Student: The target is Switching B cell complex subunit SWAP70b.

Target sequence: MTLRDELLKSIWHAFTALDVDKSGKVSKSQLKVLSHNLCTVLGIPHDPVALEEHFKDDDEGPVSNQGYMPYLNKFILDKARDNFDRQEFNKMCWTLCSRKNLDQKQLFISNDDAFKIWCIFNFLSEDRYPLTIVTEEIEYFLRKLTEAMGGSWVEERFEDLKLQLNSKQQCLSVWELIPLVGSGHFSKGMDQTTLSMGISEVYQELILDVLKQVGILVLTS

Starting minibinder sequence: GSKPPFTPEERERLEKIMQKIIKTKKVDSPTGLAREIRRVLRKNPGVNKSSLIELAVEAFLEYNQ

Predicted starting complex, target first:
Amino acid sequence: MTLRDELLKSIWHAFTALDVDKSGKVSKSQLKVLSHNLCTVLGIPHDPVALEEHFKDDDEGPVSNQGYMPYLNKFILDKARDNFDRQEFNKMCWTLCSRKNLDQKQLFISNDDAFKIWCIFNFLSEDRYPLTIVTEEIEYFLRKLTEAMGGSWVEERFEDLKLQLNSKQQCLSVWELIPLVGSGHFSKGMDQTTLSMGISEVYQELILDVLKQVGILVLTS
Amino acid sequence: GSKPPFTPEERERLEKIMQKIIKTKKVDSPTGLAREIRRVLRKNPGVNKSSLIELAVEAFLEYNQ
């Protein structure tokens, strides 16, 4: 996975959340706001003239992902360097997508815990769009989470999940993964604090520990 | 760590694995490297994680210099 592929995953969640009517298209004005916010969190000089010129031909209608990609590539992704705050970038994208897609009142976990699951999803998901996590990676995550909570793996619970997944594609969107974990149903017998600590430990182990070690070794070399 | 350092043979094997993965998948970010380290650890559960990370970062820096 390249830096470009990493950034695209979080940007894709934000773009699709702006597609409120699910037409596959987003308004030009919303894309200006998204593009401005991306430039800010990535530390890229804003070029609002380039955005206006890209969509100038009086197309006030919605813009497809394919229509946005040439602008995103040239003015954002090609200029991005690994010198930005990943948490700030990911939190910006998360705020946009979670407000539209997350029913917080049905979750056993905090918004911050849901954010960590979303980051883990982006890390484990296929590099194809729409983004999904496949059964093998779902099992891997759930086994890591069970270990982090100090529990024992219950094969029957996972086999029941697999039966529910078998209807079509044996994969989940992020908006299916978060409630799978965040409802507490898979972690029966564990309190909210134990689940939250387990999510944080998996997030630390899979993502932050390696990023920290890489960052230290790069800086000292 | 509680796990021993790599033997010379184990180090050479894992070094070649990491070099091949980084080149083949064009790994150019710490997050991408982390993802590949996880896959190697999953296939090799007895491997010392810290030692693999050091070896993988050396290969990453060599490829991306």

Tutor: None of these binders has been made or tested, so structures and binding effects alike are predictions.

Student: The first design puts valine in place of the binder's Gly32, which grazes target Met1 from helix 2. Is predicted binding diminished?

Tutor: Yes, diminished. Valine rests against target Met1 and Thr2, but hydrogen bonds disappear between binder Thr31 and target Glu6, and between binder Arg35 and the target backbone. The added bulk may nudge these neighbors out of position. The starting design remains our reference, the best so far.

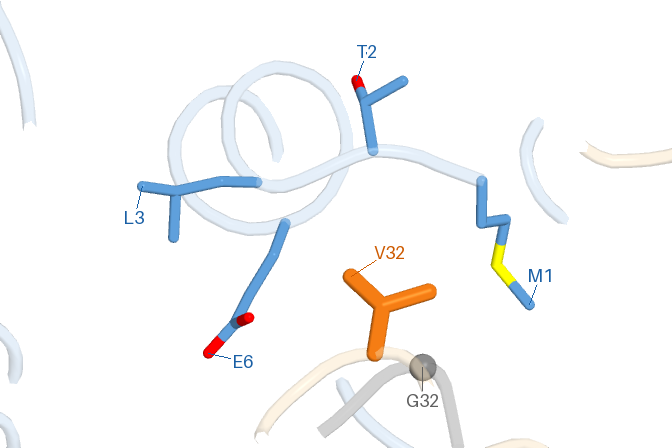
Valine in place of Gly32 near target Met1, Thr2 and Glu6, with the old residue gray, the new one orange and target residues blue. Throughout, dashed lines are the polar contacts of just the one model drawn; the text follows the consensus of the predictions, so the two can differ.

Student: Binder Ser29, in a loop, lies against target Leu3. In what direction, if any, would lysine in its place move predicted binding?

Tutor: Sharply downward. The binder no longer has a reliable placement, so its contacts are unknown. Perhaps this spot needs a small side chain.

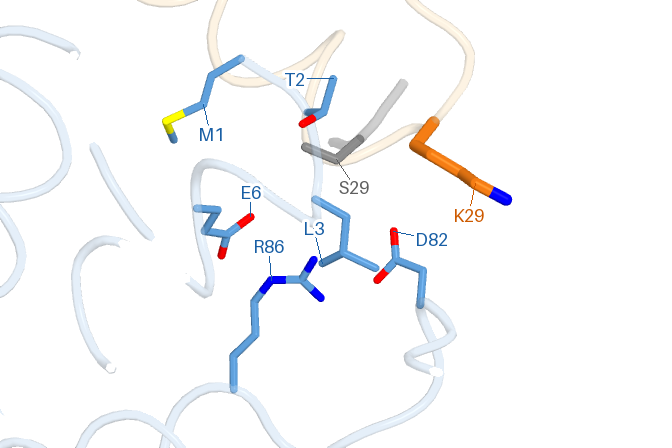
Lysine in place of Ser29, with target Leu3, Glu6 and Arg86.

Student: Binder Arg38, in helix 2, touches target Phe123, Leu124, Tyr140 and Leu206 and forms a salt bridge with Glu137. What's the likely effect of lysine in its place?

Tutor: Likely a loss in binding. Lysine keeps target Phe123 and Leu206 and adds Val210, but gives up Leu124, Tyr140 and the salt bridge. It may leave a charge poorly paired among hydrophobic residues.

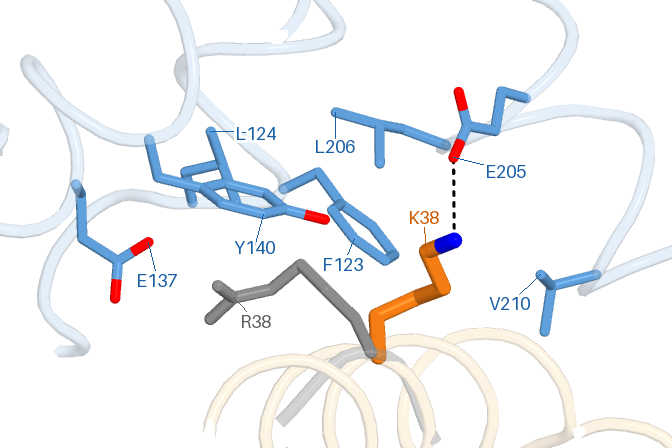
Lysine in place of Arg38, with target Phe123, Glu137, Tyr140 and Val210.

Student: Choose one label for arginine in place of binder Ser29, the neighbor of target Leu3: beneficial, detrimental or neutral.

Tutor: Detrimental, and severely so in the prediction. As with lysine, no trustworthy bound arrangement emerges, suggesting that long, positive side chains don't suit this position.

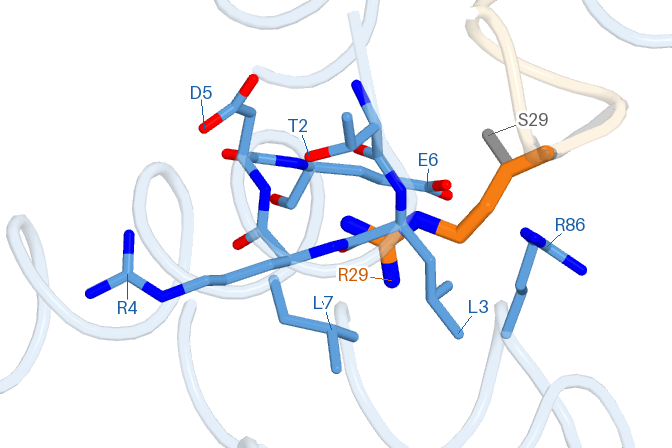
Arginine in place of Ser29, overlaid on the reference's pose, with target Leu3, Glu6 and Arg86.

Student: Binder Thr31, in helix 2, hydrogen-bonds to target Glu6 and Arg86. Tell me if arginine in its place compromises binding.

Tutor: Yes, predicted binding is badly compromised, and the binder's position becomes uncertain. Threonine's small hydroxyl can partner both an acid and a base, whereas arginine might crowd the site and repel target Arg86.

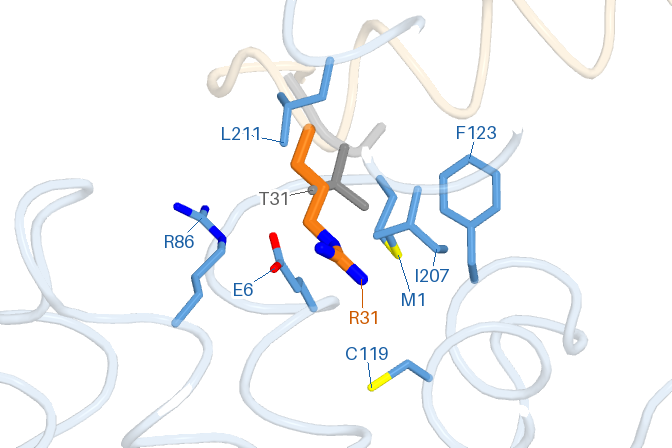
Arginine in place of Thr31, with target Glu6, Arg86 and Phe123.

Student: The binder's loop residue Asp28 touches target Thr2 and hydrogen-bonds to the backbone of Leu3. Tell me what phenylalanine in its place does to affinity.

Tutor: It lowers predicted affinity greatly, leaving no dependable picture of the complex. Phenylalanine's side chain cannot make that hydrogen bond, which probably helps anchor the loop.

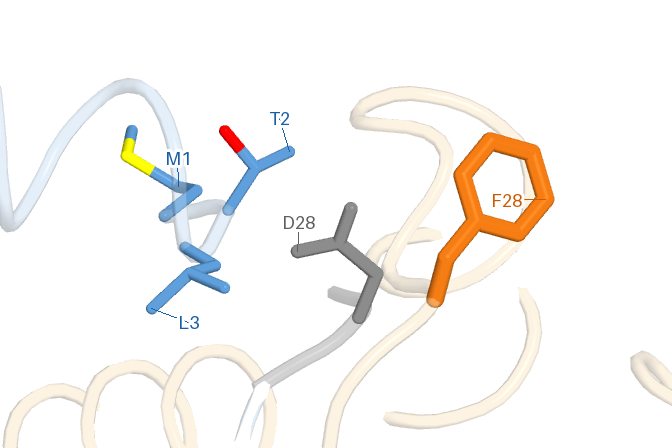
Phenylalanine in place of Asp28, with target Met1, Thr2 and Leu3.

Student: Binder Arg42, in helix 2, forms a salt bridge with target Glu137, bonds to the backbone of Glu136 and leans on Tyr140. Is binding diminished with tyrosine in its place?

Tutor: Yes, it is predicted to diminish. Tyrosine keeps only target Tyr140, and binder Arg35 loses its hydrogen bond to target Phe123. Ring packing apparently cannot replace arginine's polar contacts.

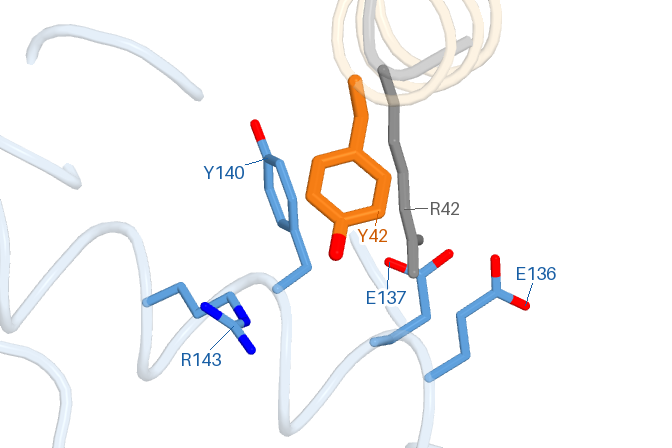
Tyrosine in place of Arg42, with target Glu136, Glu137 and Tyr140.

Student: Binder Lys25, in helix 1, just brushes target Met1. Which way, if any, would methionine in its place move binding?

Tutor: Downward, by prediction. Methionine only skims target Met1 and Thr2, so the contacts don't explain the loss.

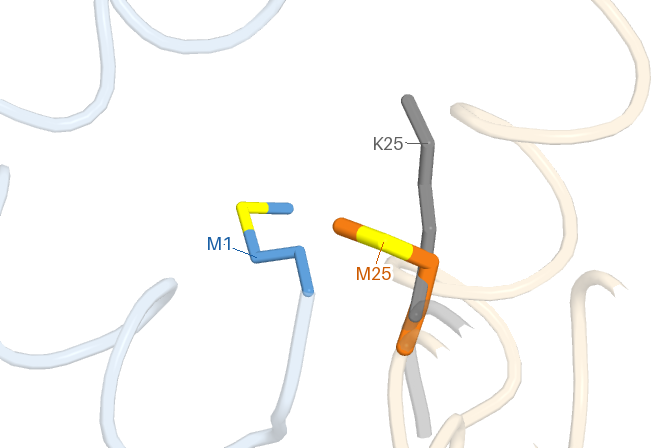
Methionine in place of Lys25, with target Met1.

Student: Binder Leu33, in helix 2, hardly reaches target Val214. What's the likely effect of glycine in its place?

Tutor: Likely a large loss in binding, with no clear placement on the target. Glycine removes hydrophobic bulk and favors helices poorly, so the damage may be to the binder's own fold.

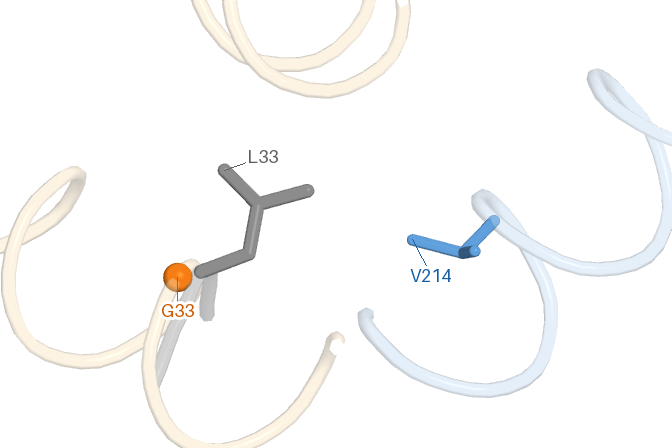
Glycine in place of Leu33, with target Val214.

Student: Back to binder Arg38, with its packing and its salt bridge to target Glu137. Is asparagine in its place beneficial, detrimental or neutral?

Tutor: Beneficial, with a large predicted gain. Asparagine touches target Phe123 and hydrogen-bonds to Tyr140, while binder Phe60 gains contact with target Val214. The salt bridge goes, as it does with lysine, so a short, neutral, polar group may suit this largely hydrophobic patch better than a long, charged one. This design becomes the reference.

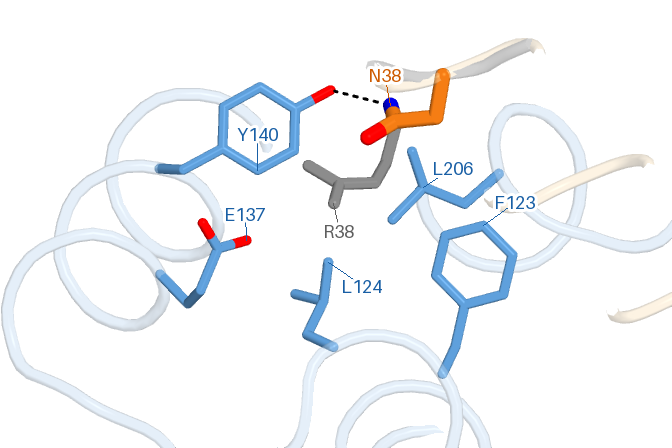
Asparagine in place of Arg38, with target Phe123, Glu137 and Tyr140.

Student: Binder Ala34, in helix 2, sits against target Phe123 and Val210. With Asn38 carried forward, tell me if leucine in place of Ala34 compromises binding.

Tutor: Yes, predicted binding suffers heavily. Leucine adds target Leu211 and Val214 to its contacts, but binder Ser29 loses a hydrogen bond to target Glu6, and binder Pro30 and Phe60 lose target Leu211 and Val214, respectively. The larger side chain probably wedges the surfaces apart.

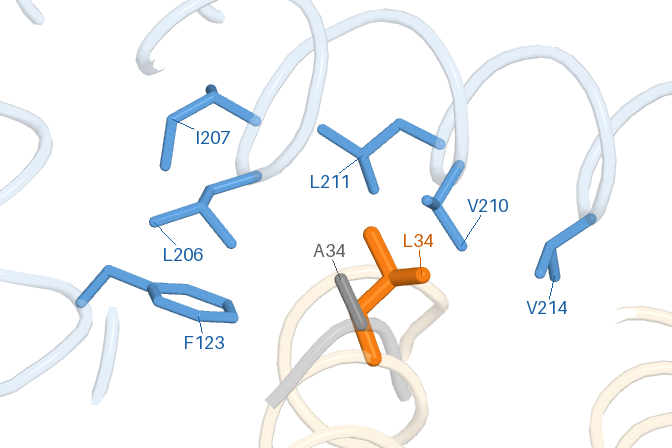
Leucine in place of Ala34, with target Phe123, Val210, Leu211 and Val214.

Student: Binder Pro30 begins helix 2 and touches target Asp82, Arg86, Leu211 and Val214. What does methionine in its place do to affinity?

Tutor: It raises predicted affinity. Methionine keeps target Asp82 and Val214 and makes a backbone hydrogen bond to Asp82, plausibly through the amide hydrogen that proline lacks. Binder Thr31 now meets target Phe123, and binder Leu33 settles against target Val214 as binder Phe60 leaves it. The new reference carries both Met30 and Asn38.

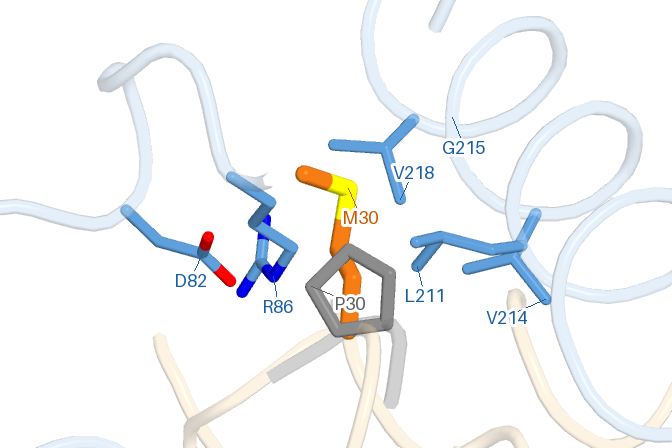
Methionine in place of Pro30, with target Asp82, Arg86 and Val214.

Student: Binder Arg35, in helix 2, touches target Met1 and Phe123, bonds to the backbone of Ser125 and pairs with Asp127, close to the like-charged Lys9. Is binding diminished with lysine in place of Arg35?

Tutor: No, predicted binding is about the same. Lysine loses the salt bridge but keeps the rest and adds a hydrogen bond to the backbone of target Phe123, which may compensate. The reference keeps arginine.

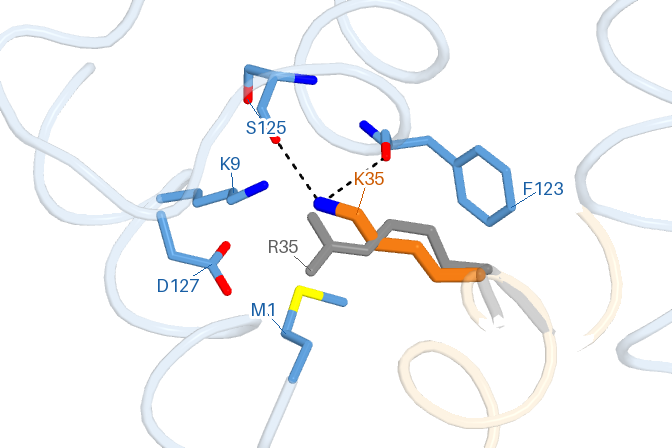
Lysine in place of Arg35, with target Phe123, Ser125 and Asp127.

Student: Binder Glu54, in helix 3, lightly touches target Leu217. In what direction, if any, would arginine in its place move binding?

Tutor: Predicted binding essentially stays put. Arginine lies more fully against target Leu217, apparently to little benefit, and the change isn't kept.

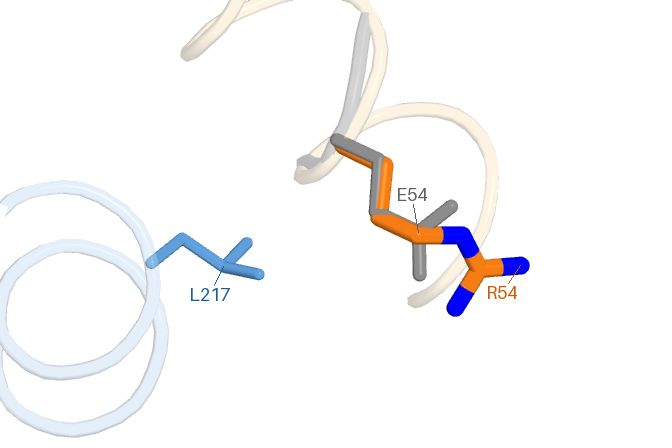
Arginine in place of Glu54, with target Leu217.

Student: The binder's loop residue Lys26 grazes target Thr2. What's the likely effect of glutamine in its place?

Tutor: Likely no real difference. Glutamine's contact with target Thr2 is just as faint, probably too marginal to matter, and the reference stands.

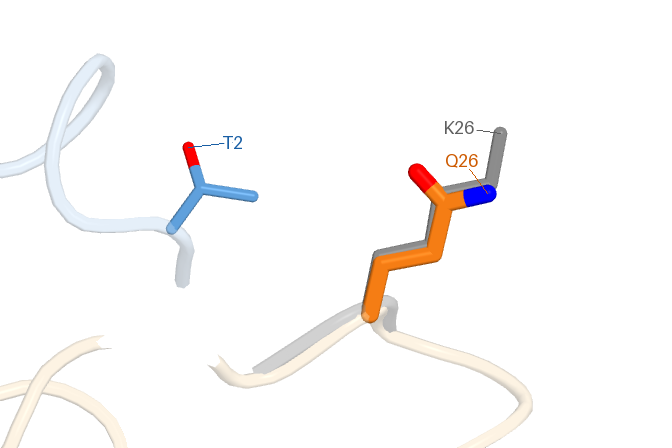
Glutamine in place of Lys26, with target Thr2.

Student: Which design is best overall?

Tutor: The one with asparagine in place of Arg38 and methionine in place of Pro30. It is predicted to bind far better than the start, and its interface is modelled with confidence.

Final sequence: GSKPPFTPEERERLEKIMQKIIKTKKVDSMTGLAREINRVLRKNPGVNKSSLIELAVEAFLEYNQ

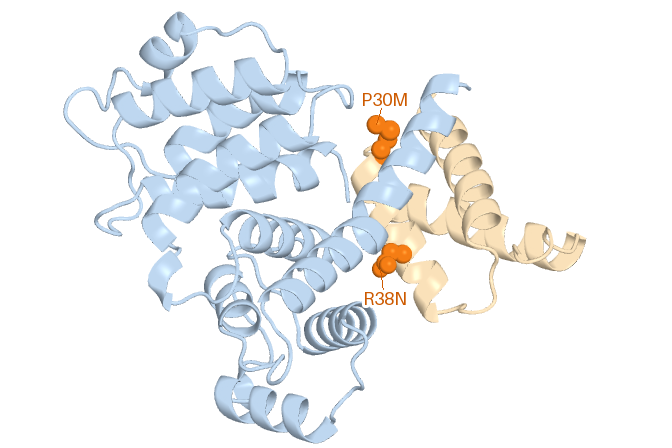
The final complex, with the target pale blue, the binder pale orange, and binder Met30 and Asn38 as orange spheres.

Student: So what does this target want from a binder?

Tutor: The predictions favor an interface carried by binder helix 2 and the loop before it. Small polar residues, Asp28, Ser29 and Thr31, supply hydrogen bonds to target Leu3, Glu6 and Arg86. Binder position 30 favors methionine over proline, with its backbone bonded to target Asp82. Against the target's hydrophobic Phe123, Val210 and Val214, the binder does well with leucine at 33, a small alanine at 34 and a neutral asparagine at 38, which also bonds to target Tyr140. Binder position 42 favors arginine beside target Glu137, while 35 accepts arginine or lysine. Helix 3 adds hydrophobic contacts through Ile53, Val57, Phe60 and Leu61, though no design varies them.

In the binder, the predictions argue against long positive side chains at 29, 31 and 38, extra bulk at 32 and 34, glycine at 33, methionine at 25, and trading the polar contacts of 28 or 42 for an aromatic ring.